Substitutions in a minibinder against a bS18 acetyltransferase

The binder covers a broad surface of the [ribosomal protein bS18]-alanine N-acetyltransferase from Aerococcaceae: several strands and their flanking helices and loops, where aromatic and aliphatic side chains lie among charged ones. All structures here are computed, and every gain, loss or lack of effect is likewise an estimate rather than a measurement.

Target sequence: MEYQVVPIKGRQLISPLKEQLLAFNQTFGWSVEQSEADFANEYSEYYCLVDKEMVLGYVGLHHVLDEASINHVYIQPDYRQQGLAHALINFVLTQLAYRQVKHLFLEVRANNQAAIRLYEASGFELLGRRNNYYQHPVEDALIYQKKVG

Starting binder, 63 residues: MLDEDFERAIEAIKKNPNPEERFERLIRKFLRSGDGDDPERRIQIYLFKRYFFPGDDKSDITI

The two are predicted to dock like this:
């Protein structure tokens, strides 16, 4: 399997990547309309892990000034547990450092131990906690920060 | 919870004819005027940015 990471601004998404991202974002509860609004957003960037034209996974983020915030990290079911999420996040961090981004933020469900382990192993540090931040089900969020570069 | 000052700023931005320019200007102001090491202030600025963008659900990860 040969793959590469393709960084692309949300406004520059075209077929066949765009349709795949629309479908994958629906797994996070984003409707097609919500995803298209995010793609039209000046600040939206997607880092797509691609084999030929197939998206194996991606990170969606907002990049505003010298800060960025992760929206989604997704790996397709058949490709999980192979270190691809680690590789993708490390690529994103390297690119953000090159582009002089200073801080990367994210939020995660407090009970998502796999994600928490991934972020802490990637050098993210706990910044704070927000009670009842998530719905369906209700759950606290942990807010993480990585000082980039 | 987002502070009332940040909530009012979001409403003012949404009514602005150039909301993206206003948003960036306010972010620069918040970053310059804040105590840079205060974790709670950093979280408030982060939440302010999240509220500007459309979407009902927050960030998530499936790996």
């Amino acid at each position: 399997m040969e793959y590469q990471v393709v960084p692309i601004k949300g406004r520059q998404l075209i077929s066949p990547l765009k349709e795949q991202l629309l479908a994958f974002n629906q797994t996070f509860g984003w409707s097609v309309e919500q995803s298209e609004a995010d793609f039209a957003n000046e600040y939206s960037e997607y880092y797509c892990l691609v084999d030929k034209e197939m998206v194996l996974g991606y990170v969606g983020l907002h990049h505003v000034l010298d800060e960025a915030s992760i929206n989604h990290v997704y790996i397709q079911p058949d490709y999980r547990q192979q270190g691809l999420a680690h590789a993708l996040i490390n690529f994103v961090l390297t690119q953000l450092a090159y582009r002089q981004v200073k801080h990367l933020f994210l939020e995660v469900r407090a009970n998502n131990q796999a994600a928490i382990r991934l972020y802490e192993a990637s050098g993210f540090e706990l910044l704070g906690r927000r009670n009842n931040y998530y719905q369906h089900p209700v759950e606290d969020a942990l807010i993480y920060q990585k000082k980039v570069g | 919870m987002l502070d009332e000052d940040f909530e009012r700023a979001i409403e003012a931005i949404k009514k602005n004819p150039n909301p993206e320019e206003r948003f960036e200007r306010l972010i620069r102001k918040f970053l310059r005027s804040g105590d840079g090491d205060d974790p709670e202030r950093r979280i408030q600025i982060y939440l302010f940015k999240r509220y500007f963008f459309p979407g009902d659900d927050k960030s998530d990860i499936t790996i």

The binder's second helix rests against target Tyr43, Val64 and Leu65. Its third helix crosses the strands near target Glu67, Phe105 and Glu107, and a loop leads to a short terminal strand that pairs with the target backbone at Asn71, Val73 and Ile75. This sequence is the initial working design, the running best from which each new design is made and against which it is judged.

Design 1 makes Phe23→Leu/Pro39→Asp. Binder Phe23 lies against target Tyr43 and Val64, and Pro39, in the third helix, against target Leu127. The pair is predicted to be very harmful. No reliable binding arrangement emerges. A smaller side chain at one nonpolar contact and a charge at another could each be responsible.

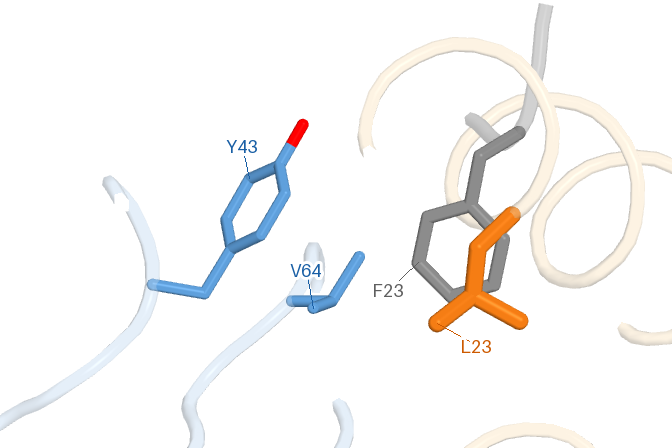
Phe23→Leu beside target Tyr43 and Val64, with the old side chain gray, the new one orange and target residues blue. Each close-up shows one of several predicted models, with close polar atoms joined by dashes; some don't hold up in repeat predictions, and the text doesn't count them.

Design 2 is Glu20→Ser/Arg50→Glu/Asp57→Gly. Binder Glu20 contacts target Tyr43 near Glu42, Arg50 bonds to target Asn71 and Glu107, and the loop residue Asp57 grazes target Gly29 and Trp30. The prediction is strongly harmful, and the binder cannot be placed with confidence. Turning the salt bridge with Glu107 into a repulsion is a plausible cause, though it is not isolated.

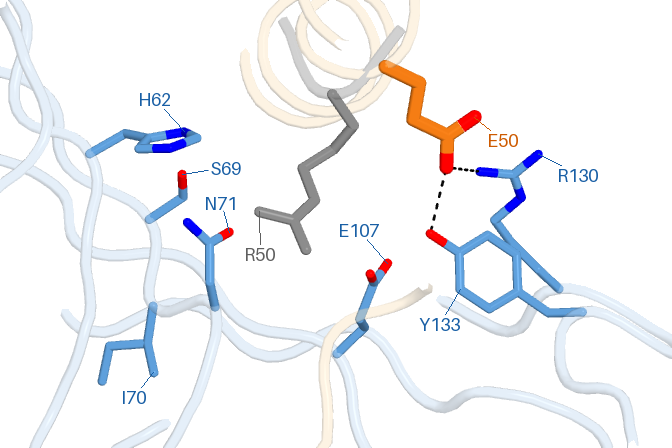
Arg50→Glu among target Ser69, Ile70, Asn71 and Glu107.

Design 3, Glu20→Asn/Asp57→Leu, replaces two binder acids, one close to target Glu42 and the other at the edge of target Trp30. It is predicted to be helpful and becomes the working design. Asn20 hydrogen-bonds to Glu42 and keeps the contacts with target Tyr43, while Leu57 settles against target Trp30 and Gln34. Relief of charge repulsion, added nonpolar packing or both may account for the gain.

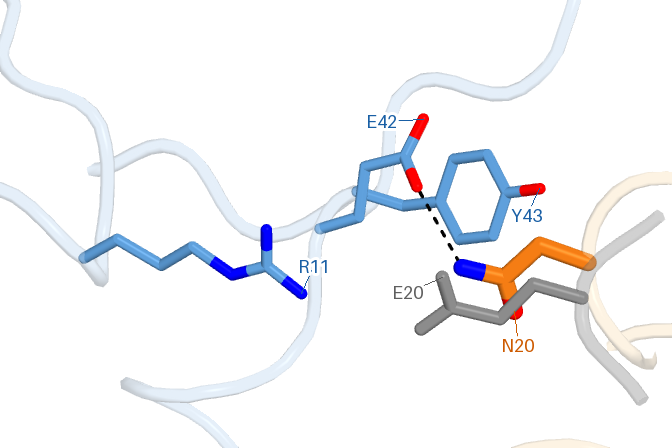
Glu20→Asn with target Arg11, Glu42 and Tyr43.

Design 4 makes Asp3→Glu at a binder loop position with no consistent target contact. This is predicted to be harmless but brings no gain, so it is not kept. The longer acid forms a salt bridge with target Arg130, perhaps too exposed or mobile to matter.

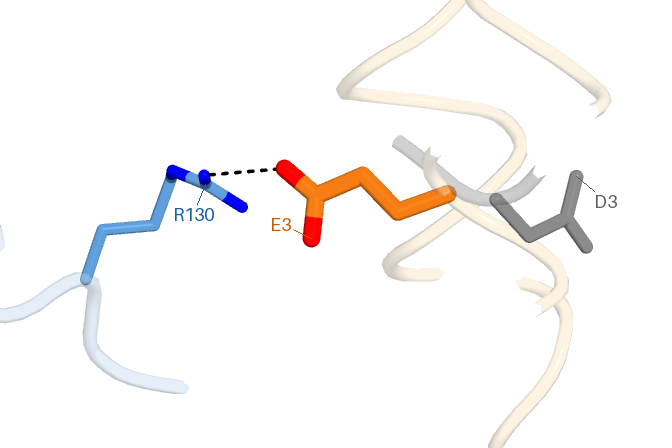
Asp3→Glu and target Arg130.

Design 5 is Glu24→Lys/Phe53→Glu. Binder Glu24, in the second helix, sits near target Glu42, hydrogen-bonds to Tyr43 and touches Leu65. The binder's loop residue Phe53 covers target Asn41, Tyr43 and His62. Together the substitutions are predicted to be very harmful, leaving no dependable model of the complex. Any attraction between lysine and Glu42 is probably outweighed by losing the hydrogen bond, the aromatic packing or both.

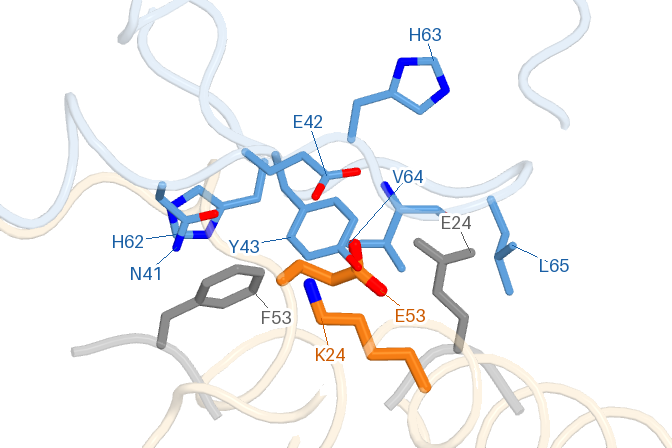
Glu24→Lys/Phe53→Glu, laid onto the earlier design's pose, near target Glu42, Tyr43, His62 and Leu65.

Design 6 makes Leu31→Met/Ile63→Leu. Binder Leu31 only brushes target Glu67, and the terminal Ile63 meets target Ala85 and Leu118. The computed effect is neutral, and the working design stands. Met31 reaches Glu67, while Leu63 contacts target Ala114 and Leu118 and makes a backbone bond to Gln81. Binder Thr62 loses its backbone pairing with target Ile75, so gains and losses may cancel.

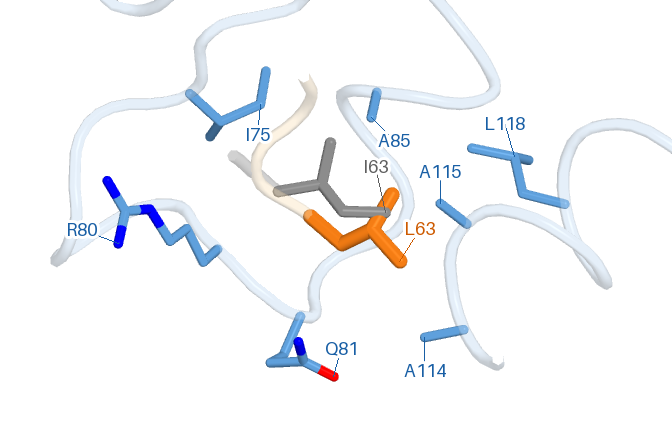
Ile63→Leu among target Ile75, Gln81, Ala85, Ala114 and Leu118.

Design 7, Glu24→Asn/Phe52→Gln, changes two binder neighbors of target Tyr43: Glu24 hydrogen-bonds to it, and Phe52 makes only glancing contact. The combination is predicted to be severely harmful. Its placement on the target is uncertain. Asparagine may be too short to preserve the glutamate's contacts, although losing the ring could also matter.

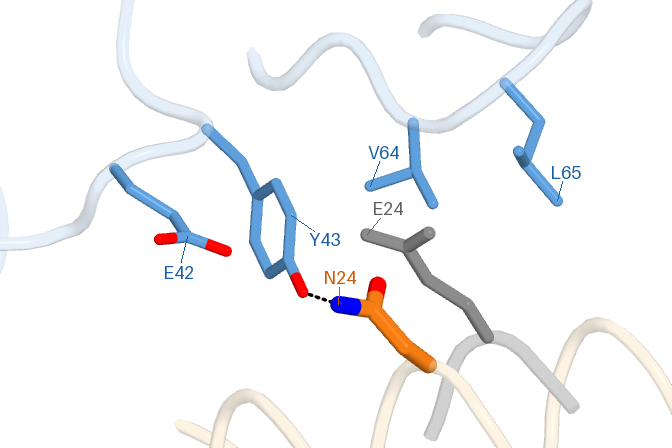
Glu24→Asn with target Glu42, Tyr43, Val64 and Leu65.

Design 8 makes Glu24→Trp alone, replacing the side chain that meets target Tyr43 and Leu65. This is predicted to be very harmful, with no trustworthy pose. All three replacements of binder Glu24 accompany large losses, though only this one is isolated. Its fit and hydrogen bond seem to be worth more than the cost of sitting near target Glu42.

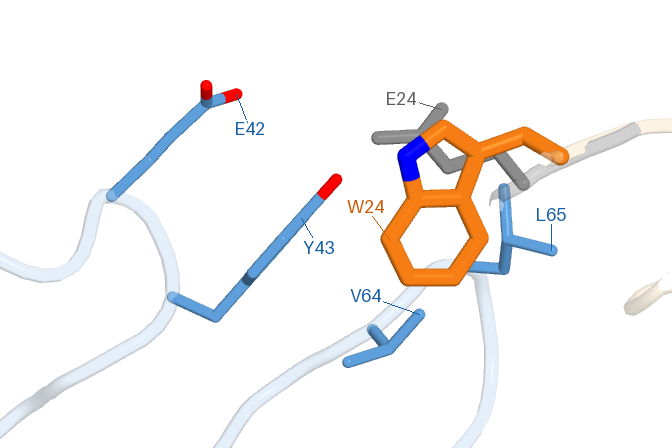
Glu24→Trp, laid onto the earlier design's pose, beside target Glu42, Tyr43, Val64 and Leu65.

Design 9 is Gln44→Arg/Leu57→Asn/Lys58→Arg. Binder Gln44 skims target Arg130, Leu57 rests on target Trp30 and Gln34, and Lys58 lies along target Tyr133 and Tyr134. A strongly harmful effect is predicted, and new contacts cannot be assigned reliably. A positive charge near Arg130, weaker packing on Trp30 and a bulkier group beside the tyrosines are all possible causes.

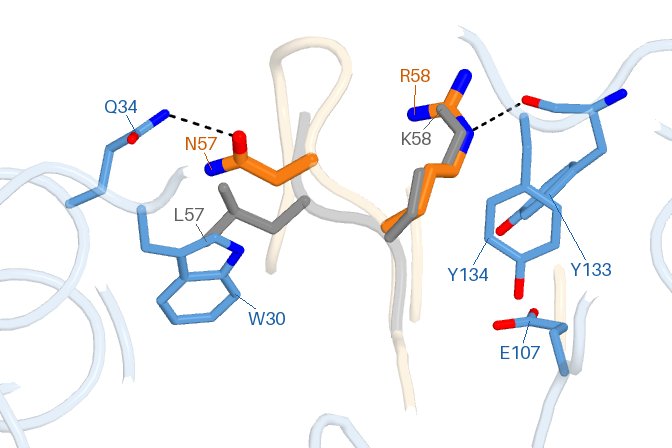
Leu57→Asn/Lys58→Arg with target Trp30, Gln34, Tyr133 and Tyr134.

Design 10 makes Leu47→Tyr/Ser59→Pro. Binder Leu47 lightly touches target Arg130 and Tyr133, while Ser59, just before the terminal strand, hydrogen-bonds to target Glu107 and Tyr134. The pair is predicted to be highly harmful. Tyr47 leans on Arg130, and Pro59 keeps the Tyr134 bond but loses those to Glu107. Proline has neither a hydroxyl nor a backbone NH to donate, which may explain the loss, though contacts along the binder's helices also shift.

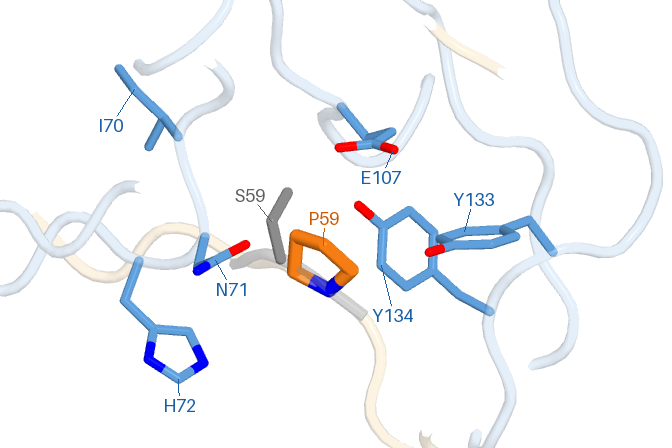
Ser59→Pro among target Asn71, Glu107, Tyr133 and Tyr134.

Design 11, Lys58→Leu, changes only the binder loop residue lying along target Tyr133 and Tyr134. It is predicted to be harmful. Leucine retains just Tyr134, and the binder also loses packing against target Gln34 and Phe28 from positions 57 and 62. Lysine's long, flexible chain probably spans the two rings better than a branched one.

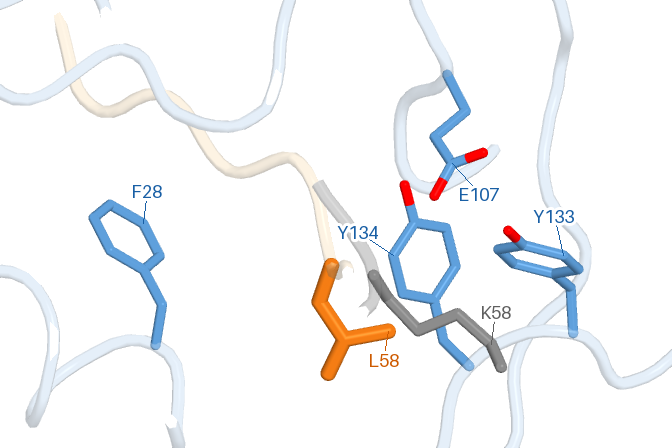
Lys58→Leu with target Phe28, Glu107, Tyr133 and Tyr134.

Design 12 makes Lys49→Met in the third helix, where the lysine forms a salt bridge with target Glu67. The substitution is predicted to be helpful and joins the working design. Methionine nestles among target His62, Val64, Glu67 and Ala68, and binder Arg42 gains a hydrogen bond to target Gln145, although some helix packing elsewhere lapses. This partly nonpolar site apparently rewards a flexible hydrophobic chain more than an ion pair.

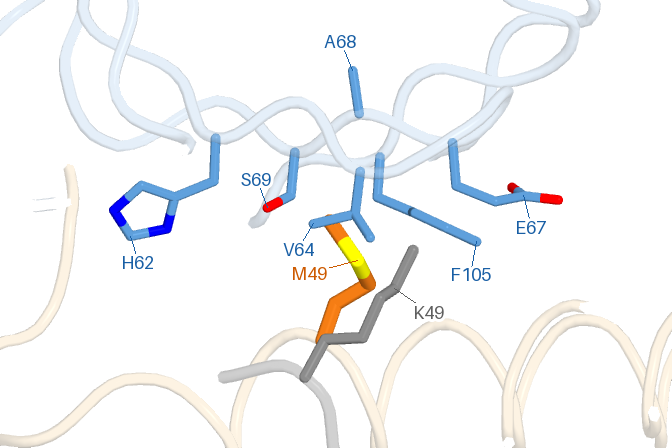
Lys49→Met among target His62, Val64, Glu67 and Ala68.

Design 13 is Asp37→Tyr/Tyr46→Phe. Binder Asp37, in a loop, pairs with target Lys147. Binder Tyr46 rests on target Phe105 and Ile143 and hydrogen-bonds to Glu107 and Arg130. The predicted outcome is very harmful, with no convincing bound arrangement. Both substitutions remove polar groups that have target partners, so either the carboxylate or the hydroxyl may be important.

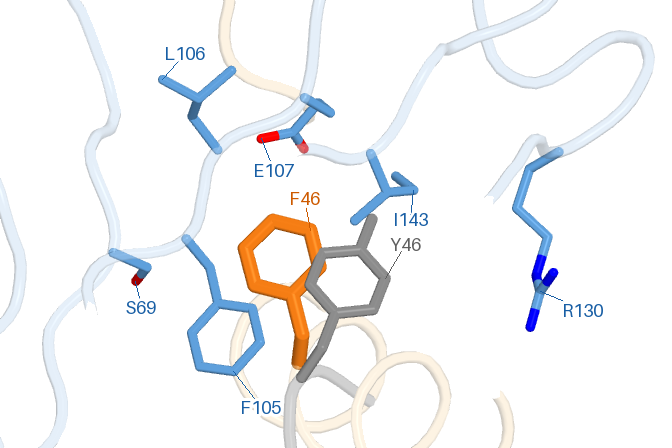
Tyr46→Phe with target Phe105, Glu107, Arg130 and Ile143.

Design 14 makes Ile45→Leu/Leu57→Tyr/Thr62→Gln. Binder Ile45 touches target Glu67 and Phe105, Leu57 touches target Trp30 and Gln34, and Thr62 pairs with the backbone of target Val73 and contacts Arg80. The set is predicted to be helpful, and all three pass into the working design. Leu45 keeps the same partners. Tyr57 contacts target Trp30, His62 and Asn71 and hydrogen-bonds to Asp38. Gln62 bonds to target Thr27, lies against Phe28 and Tyr74, and adds backbone pairing with Ile75. Longer side chains that both pack and hydrogen-bond likely explain the gain, but their shares cannot be separated.

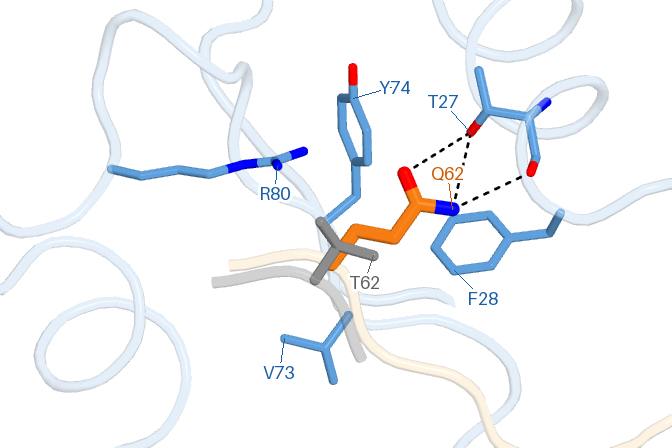
Thr62→Gln among target Thr27, Phe28, Val73, Tyr74 and Arg80.

Design 15, Phe53→Met/Pro54→Leu/Tyr57→Leu, alters the binder loop. Phe53 covers target Asn41, Tyr43, His62 and Val64, Pro54 has no lasting contact, and Tyr57 reaches from target Trp30 to Asp38. The changes are predicted to be harmless, without benefit, and are not carried forward. Met53 keeps all the ring's partners except Asn41. Leu57 gives up the Asp38 bond, while Leu54 meets Trp30 and His62, possibly compensating.

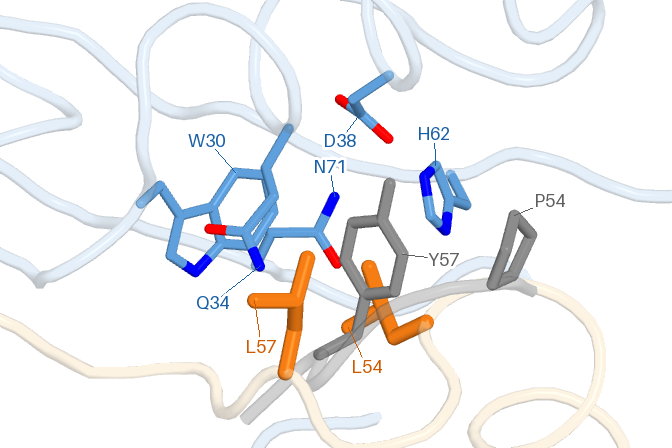
Pro54→Leu/Tyr57→Leu with target Trp30, Gln34, Asp38, His62 and Asn71.

Design 16 makes Phe53→Gln alone, replacing the ring that covers target Asn41, Tyr43, His62 and Val64. Here the prediction is harmful. Glutamine hydrogen-bonds to Asn41 and still touches His62, but leaves Tyr43 and Val64. The new polar bond apparently cannot replace that nonpolar packing, which methionine preserves.

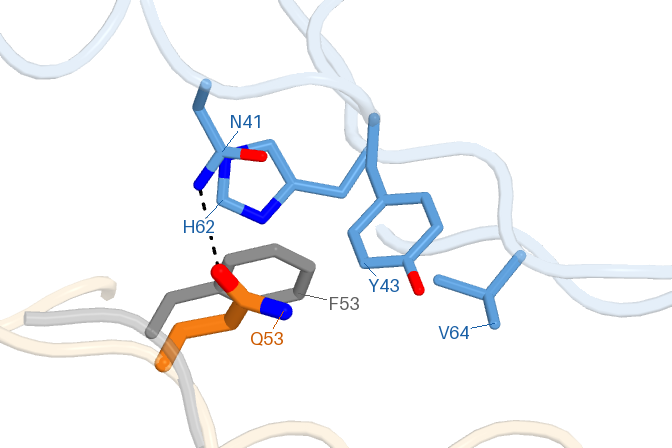
Phe53→Gln beside target Asn41, Tyr43, His62 and Val64.

Design 17 isolates Pro54→Leu, at the loop position without a regular target partner. Its predicted effect is neutral, so proline stays. Leucine again meets target Trp30 and His62, but binder Tyr46 loses its hydrogen bond to target Arg130. Extra packing may add little when binder Tyr57 already covers those rings.

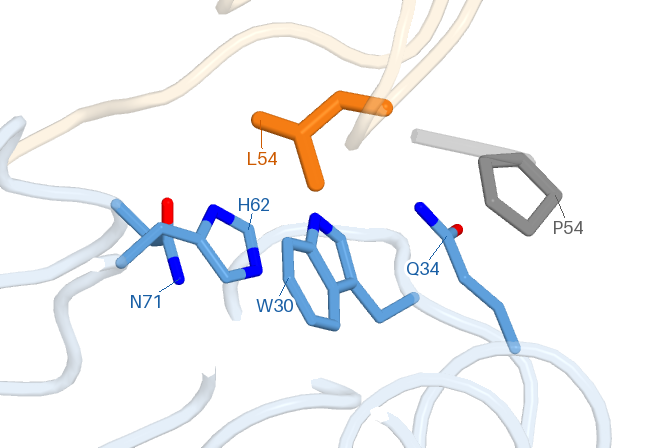
Pro54→Leu, with the old binder laid onto the new pose, near target Trp30, Gln34, His62 and Asn71.

Design 18 is Phe53→Tyr/Tyr57→Phe/Ile61→Leu. Binder Phe53 sits on the patch around target Tyr43 and Val64, Tyr57 bonds to target Asp38, and the strand residue Ile61 fits among target Val73, Ala115 and Tyr119. The trio is predicted to be harmful. Leu61 keeps those partners and adds a backbone bond to target Asn112, but Tyr53 loses Val64, and Phe57 loses target Asp38 and His62. Binder Asp60 also loses its backbone pairing with target Asn71. Any of these losses could contribute.

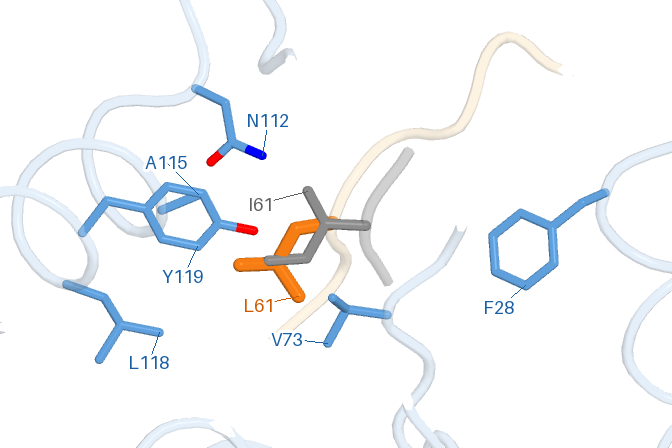
Ile61→Leu among target Val73, Asn112, Ala115 and Tyr119.

Design 19 makes Ile27→Leu/Tyr57→Leu. Binder Ile27 rests on target Leu65, and Tyr57 contacts target Trp30, Asp38, His62 and Asn71. The pair is predicted to be harmful. Leu27 adds contact with target Val64, but Leu57 retains only Trp30, and binder Arg42 loses its bonds to target Glu67 and His103. Unlike in design 15, no leucine at binder position 54 fills in for the tyrosine, which may explain the difference, although Leu27 could share the responsibility.

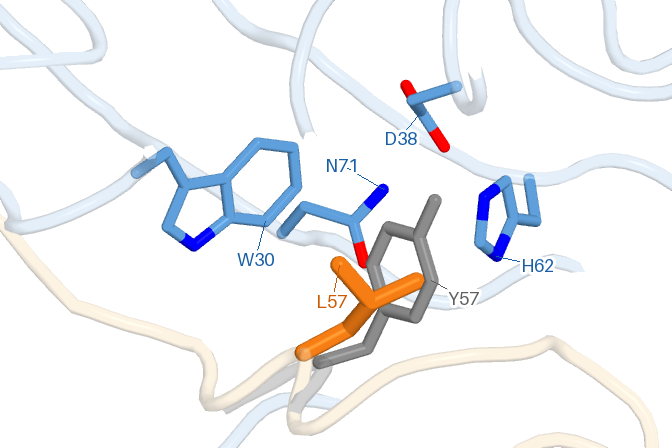
Tyr57→Leu with target Trp30, Asp38, His62 and Asn71.

The best overall is design 14, carrying Glu20→Asn/Ile45→Leu/Lys49→Met/Asp57→Tyr/Thr62→Gln relative to the start. It is predicted to be far better than the starting binder, and its interface is modelled with confidence.

Final sequence: MLDEDFERAIEAIKKNPNPNERFERLIRKFLRSGDGDDPERRIQLYLFMRYFFPGDYKSDIQI

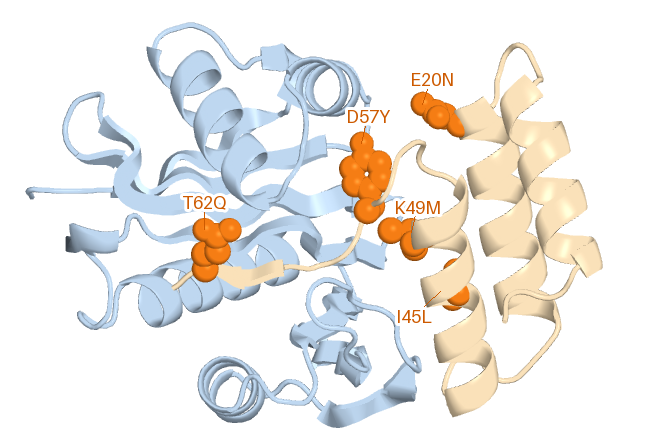
The whole final complex, with the target pale blue, the binder pale orange and side chains that differ from the start as orange spheres.

The predictions favor a binder that combines close packing with well-placed hydrogen bonds. On its second helix, they favor a neutral asparagine at position 20, facing target Glu42, and glutamate at 24, bonded to target Tyr43. On its third helix, they favor methionine at 49 against target His62 and Val64, the only gain traced to a single substitution. Binder Phe23 on target Val64, and binder Tyr46, Arg50 and Ser59 around target Glu107, also appear worth keeping, though each is changed only alongside other residues.

In the binder's loop and strand, the favored side chains are a hydrophobic one at 53 over target Tyr43 and Val64, tyrosine at 57 between target Trp30 and Asp38, lysine at 58 along target Tyr133 and Tyr134, and glutamine at 62 reaching target Thr27, flanked by aliphatic residues and with the strand pairing intact. The predictions argue against replacing Glu24, putting glutamine or glutamate at 53 or leucine at 58, and, less directly, against an acid at 50 or proline at 59. Extra contacts from positions 3 and 54 bring no computed gain on their own.